This review follows one nanobody (VHH) against a TlpA family protein disulfide reductase from Trueperella sp., a member of a thioredoxin-like family that typically acts on disulfide bonds. All structures and binding outcomes here are computed, not measured.

Target sequence: GDAPPPEVGQPAPEFSVLDIDGNPVVLDRLDGPTWLIFNATWCSACRAETPDIQAVQDARGDEFNLVSVWVNEPRDVVQGYVDRMGLDYVHVVDSTAEIASTYRTMGVPSHYFIDSDGVLQEIYVGGLSQAQMNEKLDALN

Starting nanobody: QVQLQESGGGLVQAGGSLRLSCAASGSLPSNYAAGWYRQAPGKQREFVAISFDDVRYSAGSVKGRFTISRDNAKNTVYLQMNSLEPEDTAVYYCNVGTEPGFYWGQGTQVTVSA

Here is the predicted structure of the unmutated complex.
């Protein structure tokens, strides 16, 4: 929509959608910090970091909200990948890239780290190591 | 920067066939996703078909009738549409997803008359 481009130090652009299981995801109603990821099942860098994302979720998932947005892919393709890889965090299918457009996402993977007040604290385009993931999440607390 | 140009749309009678083409004007990496979406008047844009790696997948509403393919040597993506129905009337958009960017074509009108 008409939301301003994302900017560190400003509120993250809002969205209100259903996740892949049909549960509502309203960004500004999530309690605590949010790690928002834009990715795609065909993306090699996304695939390379996905096991580390799941490991961080397993170890620390009660400290933050993890929301993965799958850009420009149909639900059935995303569902198959999520099931095959055992990814048990929130997944949003952005099949027409509307959320990605709101976030002005230039590529995948892209990571947005949002504090508990809904303020965007970091934007990182590209793959992250597990150590980098933990470091950036620590900065949100 | 990648630019996409669709062609092959037009008016066709129900039961007929069309082949849409989407030519990319920039360099594409070997690892990209190509897809077709459509939007009928007053409706949301909807997924039609996607191709990446060895995956070829079509929406249930067009499964068995529409087939996506691509010719990487020509940087061109195709949508073969068979057994067309009036409900297939829409603007059809080509999309290419790469790690550094997502690209959309301008769309091509497909009109299926009864």
């Amino acid at each position: 929509g008409d939301a301003p481009p994302p900017e560190v130090g400003q509120p993250a652009p809002e969205f209100s959608v259903l996740d892949i299981d049909g549960n509502p995801v309203v960004l500004d109603r999530l309690d605590g910090p949010t790690w928002l990821i834009f990715n795609a099942t065909w993306c090699s860098a996304c695939r390379a970091e996905t096991p580390d994302i799941q490991a961080v979720q397993d170890a620390r998932g009660d400290e933050f909200n993890l929301v993965s947005v799958w850009v420009n892919e149909p639900r059935d393709v995303v569902q198959g990948y999520v099931d095959r890889m055992g990814l048990d965090y929130v997944h949003v299918v952005d099949s027409t890239a509307e959320i990605a457009s709101t976030y002005r996402t230039m590529g995948v993977p892209s990571h947005y780290f949002i504090d508990s007040d809904g303020v965007l604290q970091e934007i990182y385009v590209g793959g992250l190591s597990q150590a980098q993931m933990n470091e950036k999440l620590d900065a949100l607390n | 920067q990648v630019q996409l140009q669709e062609s092959g749309g037009g008016l066709v009678q129900a039961g007929g066939s069309l082949r849409l083409s989407c030519a990319a004007s920039g360099s594409l990496p070997s690892n990209y996703a190509a897809g077709w979406y459509r939007q009928a008047p007053g409706k949301q844009r909807e997924f039609v078909a996607i191709s990446f790696d060895d995956v070829r997948y079509s929406a249930g509403s067009v499964k068995g009738r529409f087939t996506i393919s691509r010719d990487n040597a020509k940087n061109t993506v195709y949508l073969q549409m068979n057994s067309l129905e009036p409900e297939d009337t829409a603007v059809y958009y080509c999309n290419v997803g790469t790690e550094p960017g997502f690209y959309w074509g301008q769309g091509t009108q497909v009109t299926v008359s009864a």

Residues are numbered sequentially along each chain. The starting design sits over the target's W42-C43-S44 stretch and the nearby loops at N72-P74 and M106-V108. From CDR1, binder N31 hydrogen-bonds to S44 and to the backbone of W42, while A33 packs against W42. In CDR2, F52 covers W42 and V77, D53 forms a salt bridge with R47, and Y57 reaches P74, D76 and V77. In CDR3, N95 hydrogen-bonds to N72, E99 holds the backbones of S44 and V108, and F102 lies across W42, V71, G107 and V108. Framework residues Y37 and F47 add contacts at N72 and P74.

Each mutant below starts from the working design, meaning the best one so far.

## Trial 1: I50->L + E99->W + F102->W

Predicted affinity after I50->L + E99->W + F102->W stands below that of the working design, which stays unchanged. I50 in CDR2 only grazes target N72 and P74, but the two CDR3 residues matter more: E99 bonds to the S44 and V108 backbones, and F102 covers an apolar patch. The mutant's own placement is uncertain, so its contacts can't be read. A likely factor is that tryptophan lacks the carboxylate E99 uses on S44.

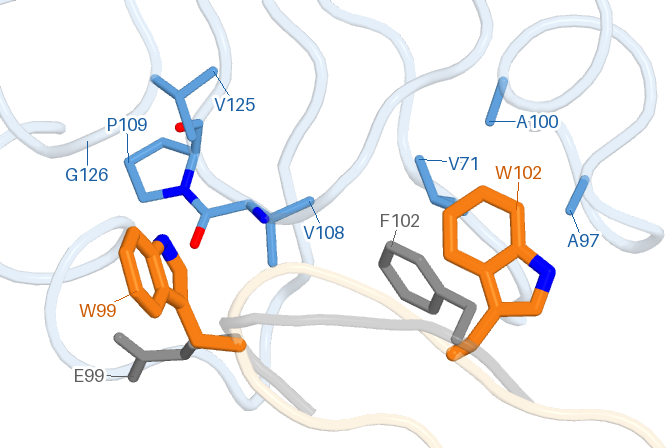
E99->W and F102->W laid onto the earlier design's pose, with old side chains gray, new ones orange and target residues, including V71, A97 and V108, blue. These views use one predicted model apiece and draw its polar contacts as dashes; the discussion ignores those that don't recur across predictions.

## Trial 2: A33->G + Y57->N + E99->D

Following A33->G + Y57->N + E99->D, this binder is predicted to bind the target more weakly, and the working design stands. In that design, A33 packs on target W42, Y57 covers P74, D76 and V77 with a hydrogen bond to D76, and E99 anchors at S44 and V108. No reliable pose shows what replaces these contacts. Aspartate keeps the charge of E99 but is shorter, which may cost it reach; the three mutations can't be separated.

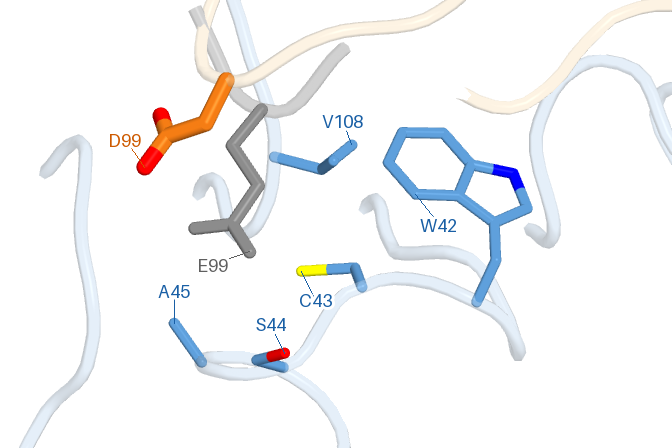
E99->D laid onto the earlier design's pose, near target W42, C43, S44, A45 and V108.

## Trial 3: D53->S + F102->V

Record for D53->S + F102->V. Predicted outcome: loss of affinity, with the working design kept. D53 in CDR2 pairs with target R47, and F102 in CDR3 packs on W42, V71, G107 and V108. The model doesn't place the mutant confidently. Serine has no charge to offer R47, which probably contributes, though the change at 102 may weigh as much.

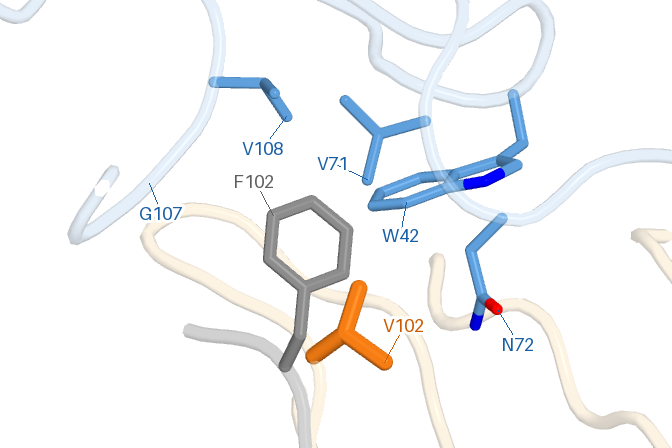
F102->V laid onto the earlier design's pose, near target W42, V71, N72, G107 and V108.

## Trial 4: G97->M + F102->L

G97->M + F102->L / the target: favorable, by prediction. This mutant becomes the working design. G97 in CDR3 merely brushes target W42, whereas M97 packs on W42, V71 and V108. In turn, L102 gives up the broad contact of F102 and rests on M106. Elsewhere, binder Y37 now reaches T96 and E99 touches W42. The long apolar methionine plausibly takes over the patch that F102 covered, but the pair was tested only together.

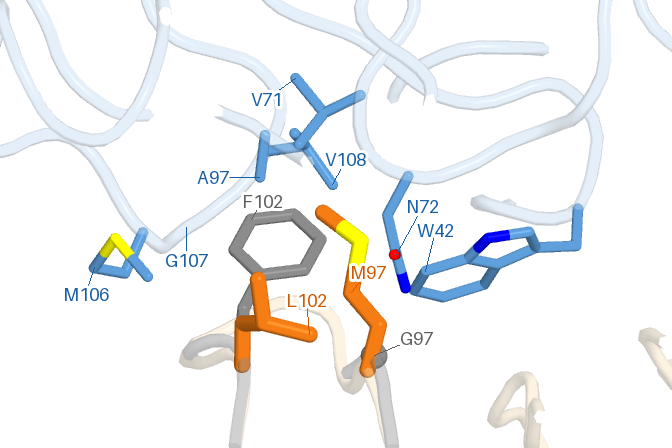
G97->M and F102->L beside target W42, V71, N72, A97, M106, G107 and V108.

## Trial 5: S58->T + P100->L + G101->A

Carrying S58->T + P100->L + G101->A, the binder is predicted to bind better than the working design, and it takes that place. The mutated residues explain little. Position 58 in CDR2 has no steady target contact before or after, while 100 and 101 in CDR3 only skim M106 and G107, with A101 keeping just M106. The visible gain is elsewhere: binder N31 now packs on W42. Why these mutations would bring that about is unclear.

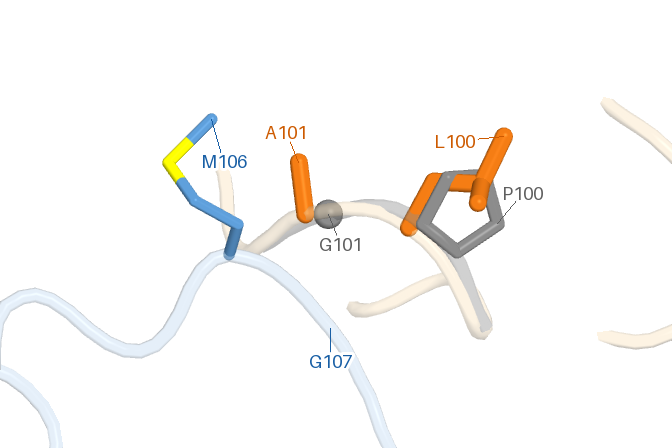
P100->L and G101->A beside target M106 and G107.

## Trial 6: M97->R + L102->V

With M97->R + L102->V, this binder is expected to grip the target far worse, so the working design carries on. M97 is now well buried against target W42, V71, N72 and V108, while L102 makes only light contact with N72 and A97. The mutant's arrangement is unresolved. Arginine puts a positive charge where an apolar side chain sat, a probable penalty; the share due to valine is unknown.

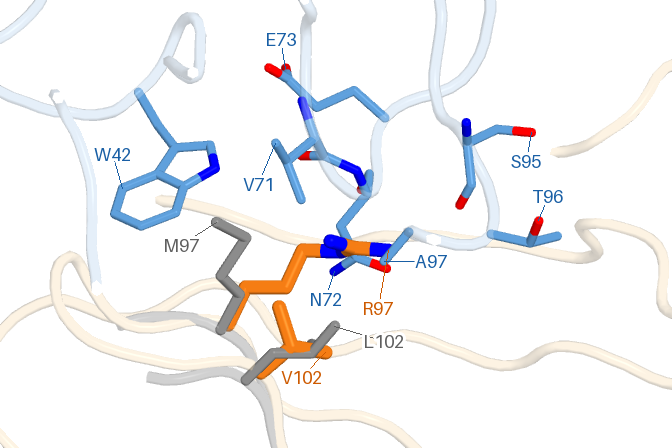
M97->R and L102->V laid onto the earlier design's pose, near target W42, V71, N72, E73 and A97.

## Trial 7: I50->F + N95->R + L102->F

Predicted affinity after I50->F + N95->R + L102->F stands far below that of the working design, which is retained. I50 now packs on target E73 and P74, N95 hydrogen-bonds to N72, and L102 lies lightly against N72 and A97. Where the new side chains settle is not clear. All three are larger than those they replace, so crowding is a reasonable suspicion, without showing which one matters most.

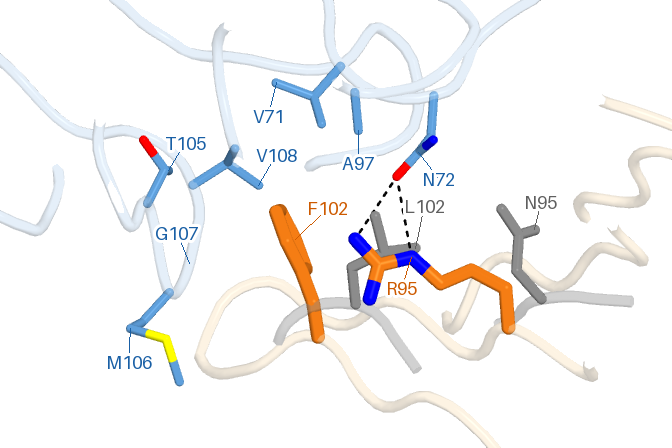
N95->R and L102->F beside target V71, N72, A97, M106 and V108.

## Trial 8: T98->Y + E99->W

Following T98->Y + E99->W, this binder is predicted to bind the target much more weakly, and the working design remains. T98 in CDR3 contacts target W42 and V108 only loosely. Its neighbor E99 does far more, packing on W42 and C43, bonding to the S44 backbone and pairing backbone to backbone with V108. The mutant's contacts are undetermined. As in trial 1, the lost carboxylate is a plausible cause, but T98->Y is not isolated.

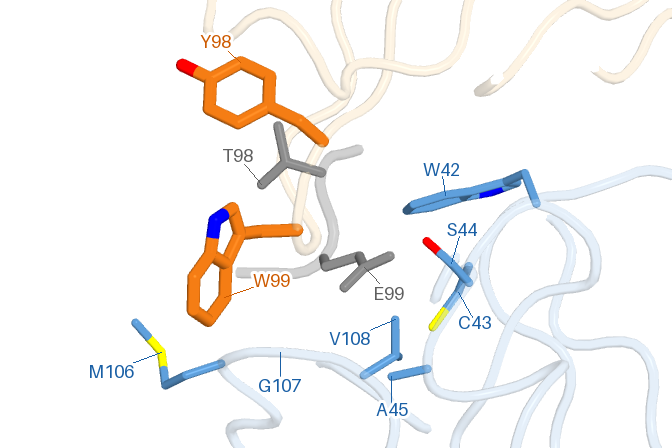
T98->Y and E99->W beside target W42, C43, S44, G107 and V108.

## Trial 9: D53->G + M97->Q

Record for D53->G + M97->Q. Predicted outcome: large loss of affinity; the working design holds. Here the new contacts can be read. Q97 keeps target W42 but loses V71, N72 and V108. G53 has no steady contact, where D53 had a light one with W42 and R47. Glutamine's polar end likely suits this largely apolar patch less well than methionine, although losing the acid at 53 may also count.

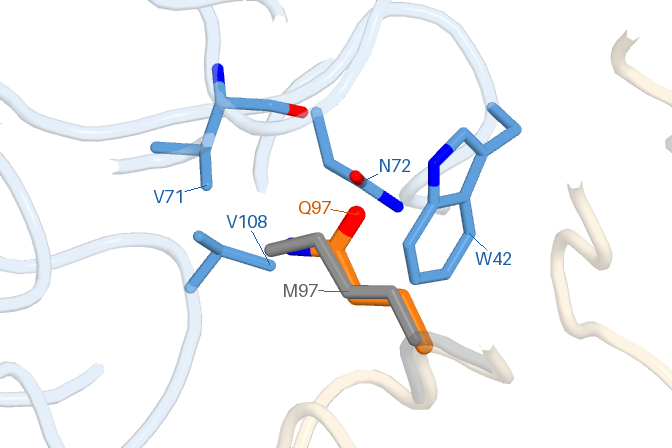
M97->Q beside target W42, V71, N72 and V108.

## Trial 10: N31->H + D53->E + M97->L

N31->H + D53->E + M97->L / the target: strongly unfavorable, by prediction. The working design is unchanged. N31 hydrogen-bonds to target S44 and the W42 backbone and packs on W42; D53 sits lightly by W42 and R47; M97 covers W42, V71, N72 and V108. The mutant has no trustworthy pose. Glutamate keeps the charge and leucine stays apolar, so neither property alone accounts for the drop, and the contacts leave it unexplained.

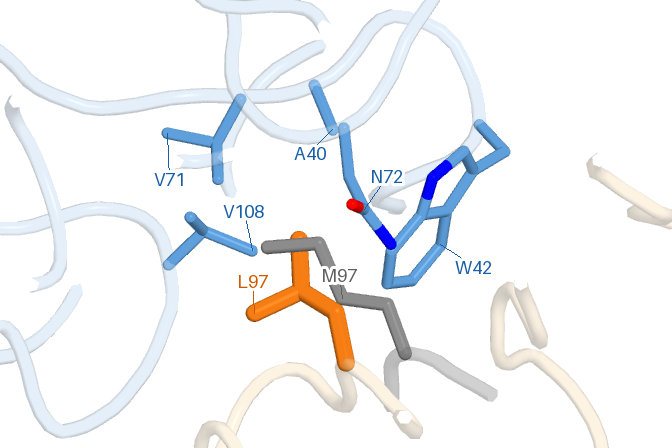
M97->L beside target A40, W42, V71, N72 and V108.

## Trial 11: I50->T + F52->Q + L100->F

Carrying I50->T + F52->Q + L100->F, the binder is predicted to bind far worse than the working design, which goes forward again. Two CDR2 side chains are apolar anchors: I50 on target E73 and P74, F52 on W42 and V77. L100 in CDR3 only skims M106 and G107. The replacement contacts can't be trusted. Both CDR2 mutations swap apolar groups for polar ones, which probably weakens the packing.

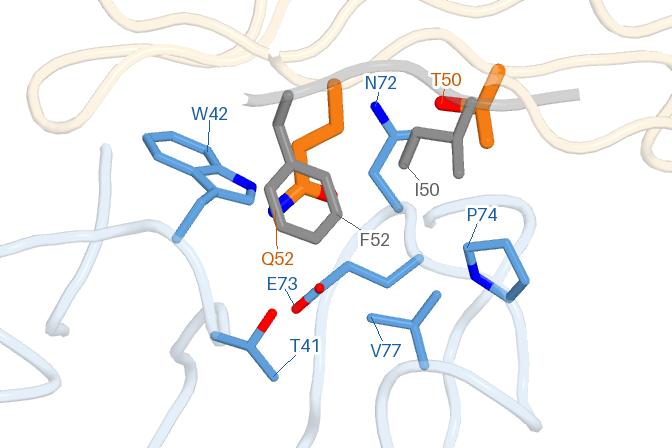
I50->T and F52->Q beside target W42, N72, E73, P74 and V77.

## Trial 12: Y32->R + Y57->M + L100->P

With Y32->R + Y57->M + L100->P, this binder is expected to grip the target far worse, and the working design is kept. Y57 packs on target P74, D76 and V77 and hydrogen-bonds to D76; M57 retains only V77. R32 and P100 touch lightly, as their predecessors did, but N31 loses its bond to the W42 backbone. Apolar methionine is probably a poor partner for the acidic D76, though it may not be the only problem.

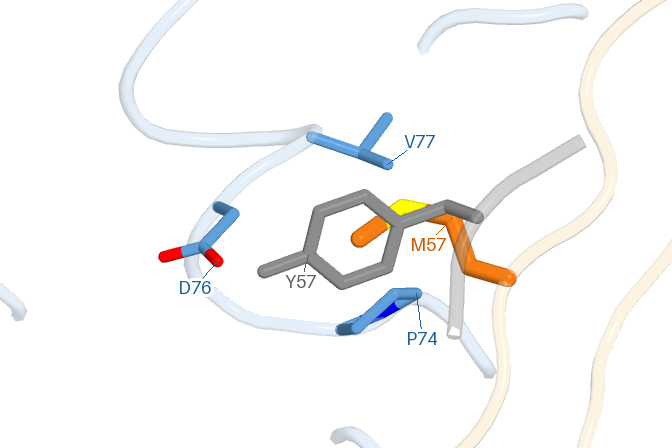
Y57->M beside target P74, D76 and V77.

## Trial 13: Y32->H + Y57->H + N95->T

Predicted affinity after Y32->H + Y57->H + N95->T stands far above that of the working design, and this mutant replaces it. H32 still only grazes target W42. H57 keeps D76 and V77 but gives up P74 and the hydrogen bond to D76, while T95 trades its bond to N72 for a light touch. Other binder residues gain: N31 bonds to the S44 backbone, and Y37 bonds to the N72 backbone and packs on S95. These may outweigh the losses, but no single mutation can be credited.

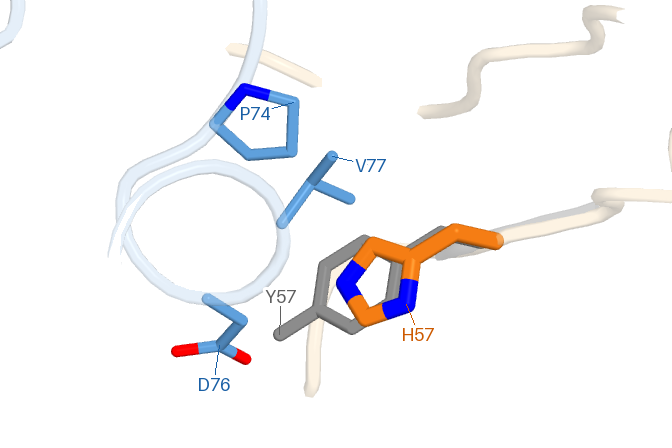
Y57->H beside target P74, D76 and V77.

## Trial 14: I50->E + D53->L + T95->A

Following I50->E + D53->L + T95->A, this binder is predicted to bind the target much more weakly, leaving the working design in place. I50 packs on target E73 and P74, D53 again has its salt bridge with R47, and T95 lies loosely by N72. The mutant's pose is unsettled. Charge offers a likely reason: E50 would bring a second acid near E73, and L53 can't pair with R47.

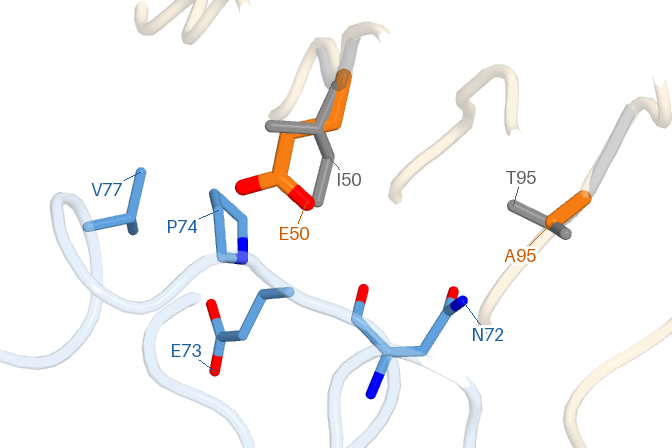
I50->E and T95->A laid onto the earlier design's pose, near target N72, E73, P74 and V77.

## Trial 15: N31->T + T95->S + L102->I

Record for N31->T + T95->S + L102->I. Predicted outcome: large loss of affinity, and the working design is not replaced. N31 bonds to target S44 and to the backbones of W42 and S44, T95 brushes N72, and L102 now packs on N72. How the mutant rearranges is uncertain. Threonine is shorter than asparagine and lacks its amide, so it may not sustain that bonding; the other two changes are subtle but can't be excluded.

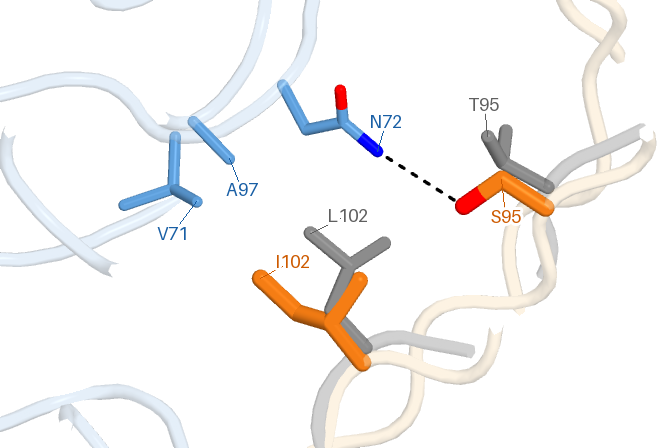
T95->S and L102->I beside target V71, N72 and A97.

## The final design

The best design overall is the mutant from trial 13, predicted to bind far better than the starting nanobody.

Final nanobody: QVQLQESGGGLVQAGGSLRLSCAASGSLPSNHAAGWYRQAPGKQREFVAISFDDVRHTAGSVKGRFTISRDNAKNTVYLQMNSLEPEDTAVYYCTVMTELALYWGQGTQVTVSA

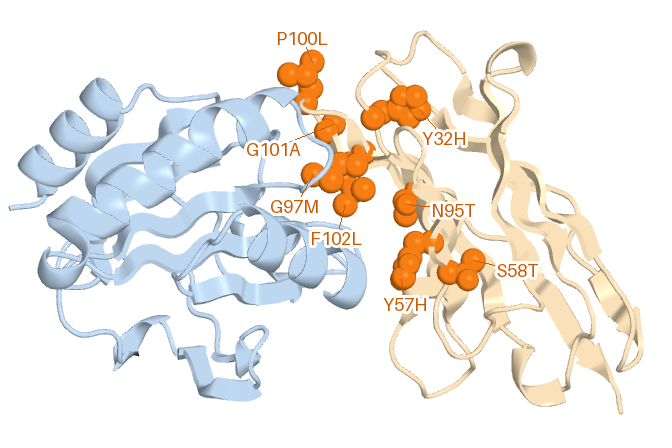
The whole final complex, with the target pale blue, the binder pale orange and the side chains that differ from the start shown as orange spheres.

## What this target wants from a binder

The predictions favor a polar anchor at each side of an apolar center. At position 31, asparagine serves target W42 and S44; histidine and threonine appear only in losing mutants. At 99, glutamate holds the S44 backbone, and neither tryptophan nor the shorter aspartate appears in a winner. At 53, aspartate suits R47, while serine, glycine, glutamate and leucine all come with losses.

Between them, the target's W42, V71 and V108 favor a long, flexible apolar side chain at 97. Methionine is the choice there; arginine, glutamine and even leucine accompany large losses. F52 should stay aromatic on W42 and V77, and I50 apolar beside E73 and P74, where acid looks especially risky.

Position 57 favors a side chain that can sit with both D76 and V77, and histidine is in the best design. Position 95 does well with threonine, and 102 with leucine once M97 is present. Most of these mutations were tested in groups, so the evidence for any single one is suggestive. Framework residues Y37, R45 and F47 also support the predicted interface but were never varied, so the cautious course is to leave them alone.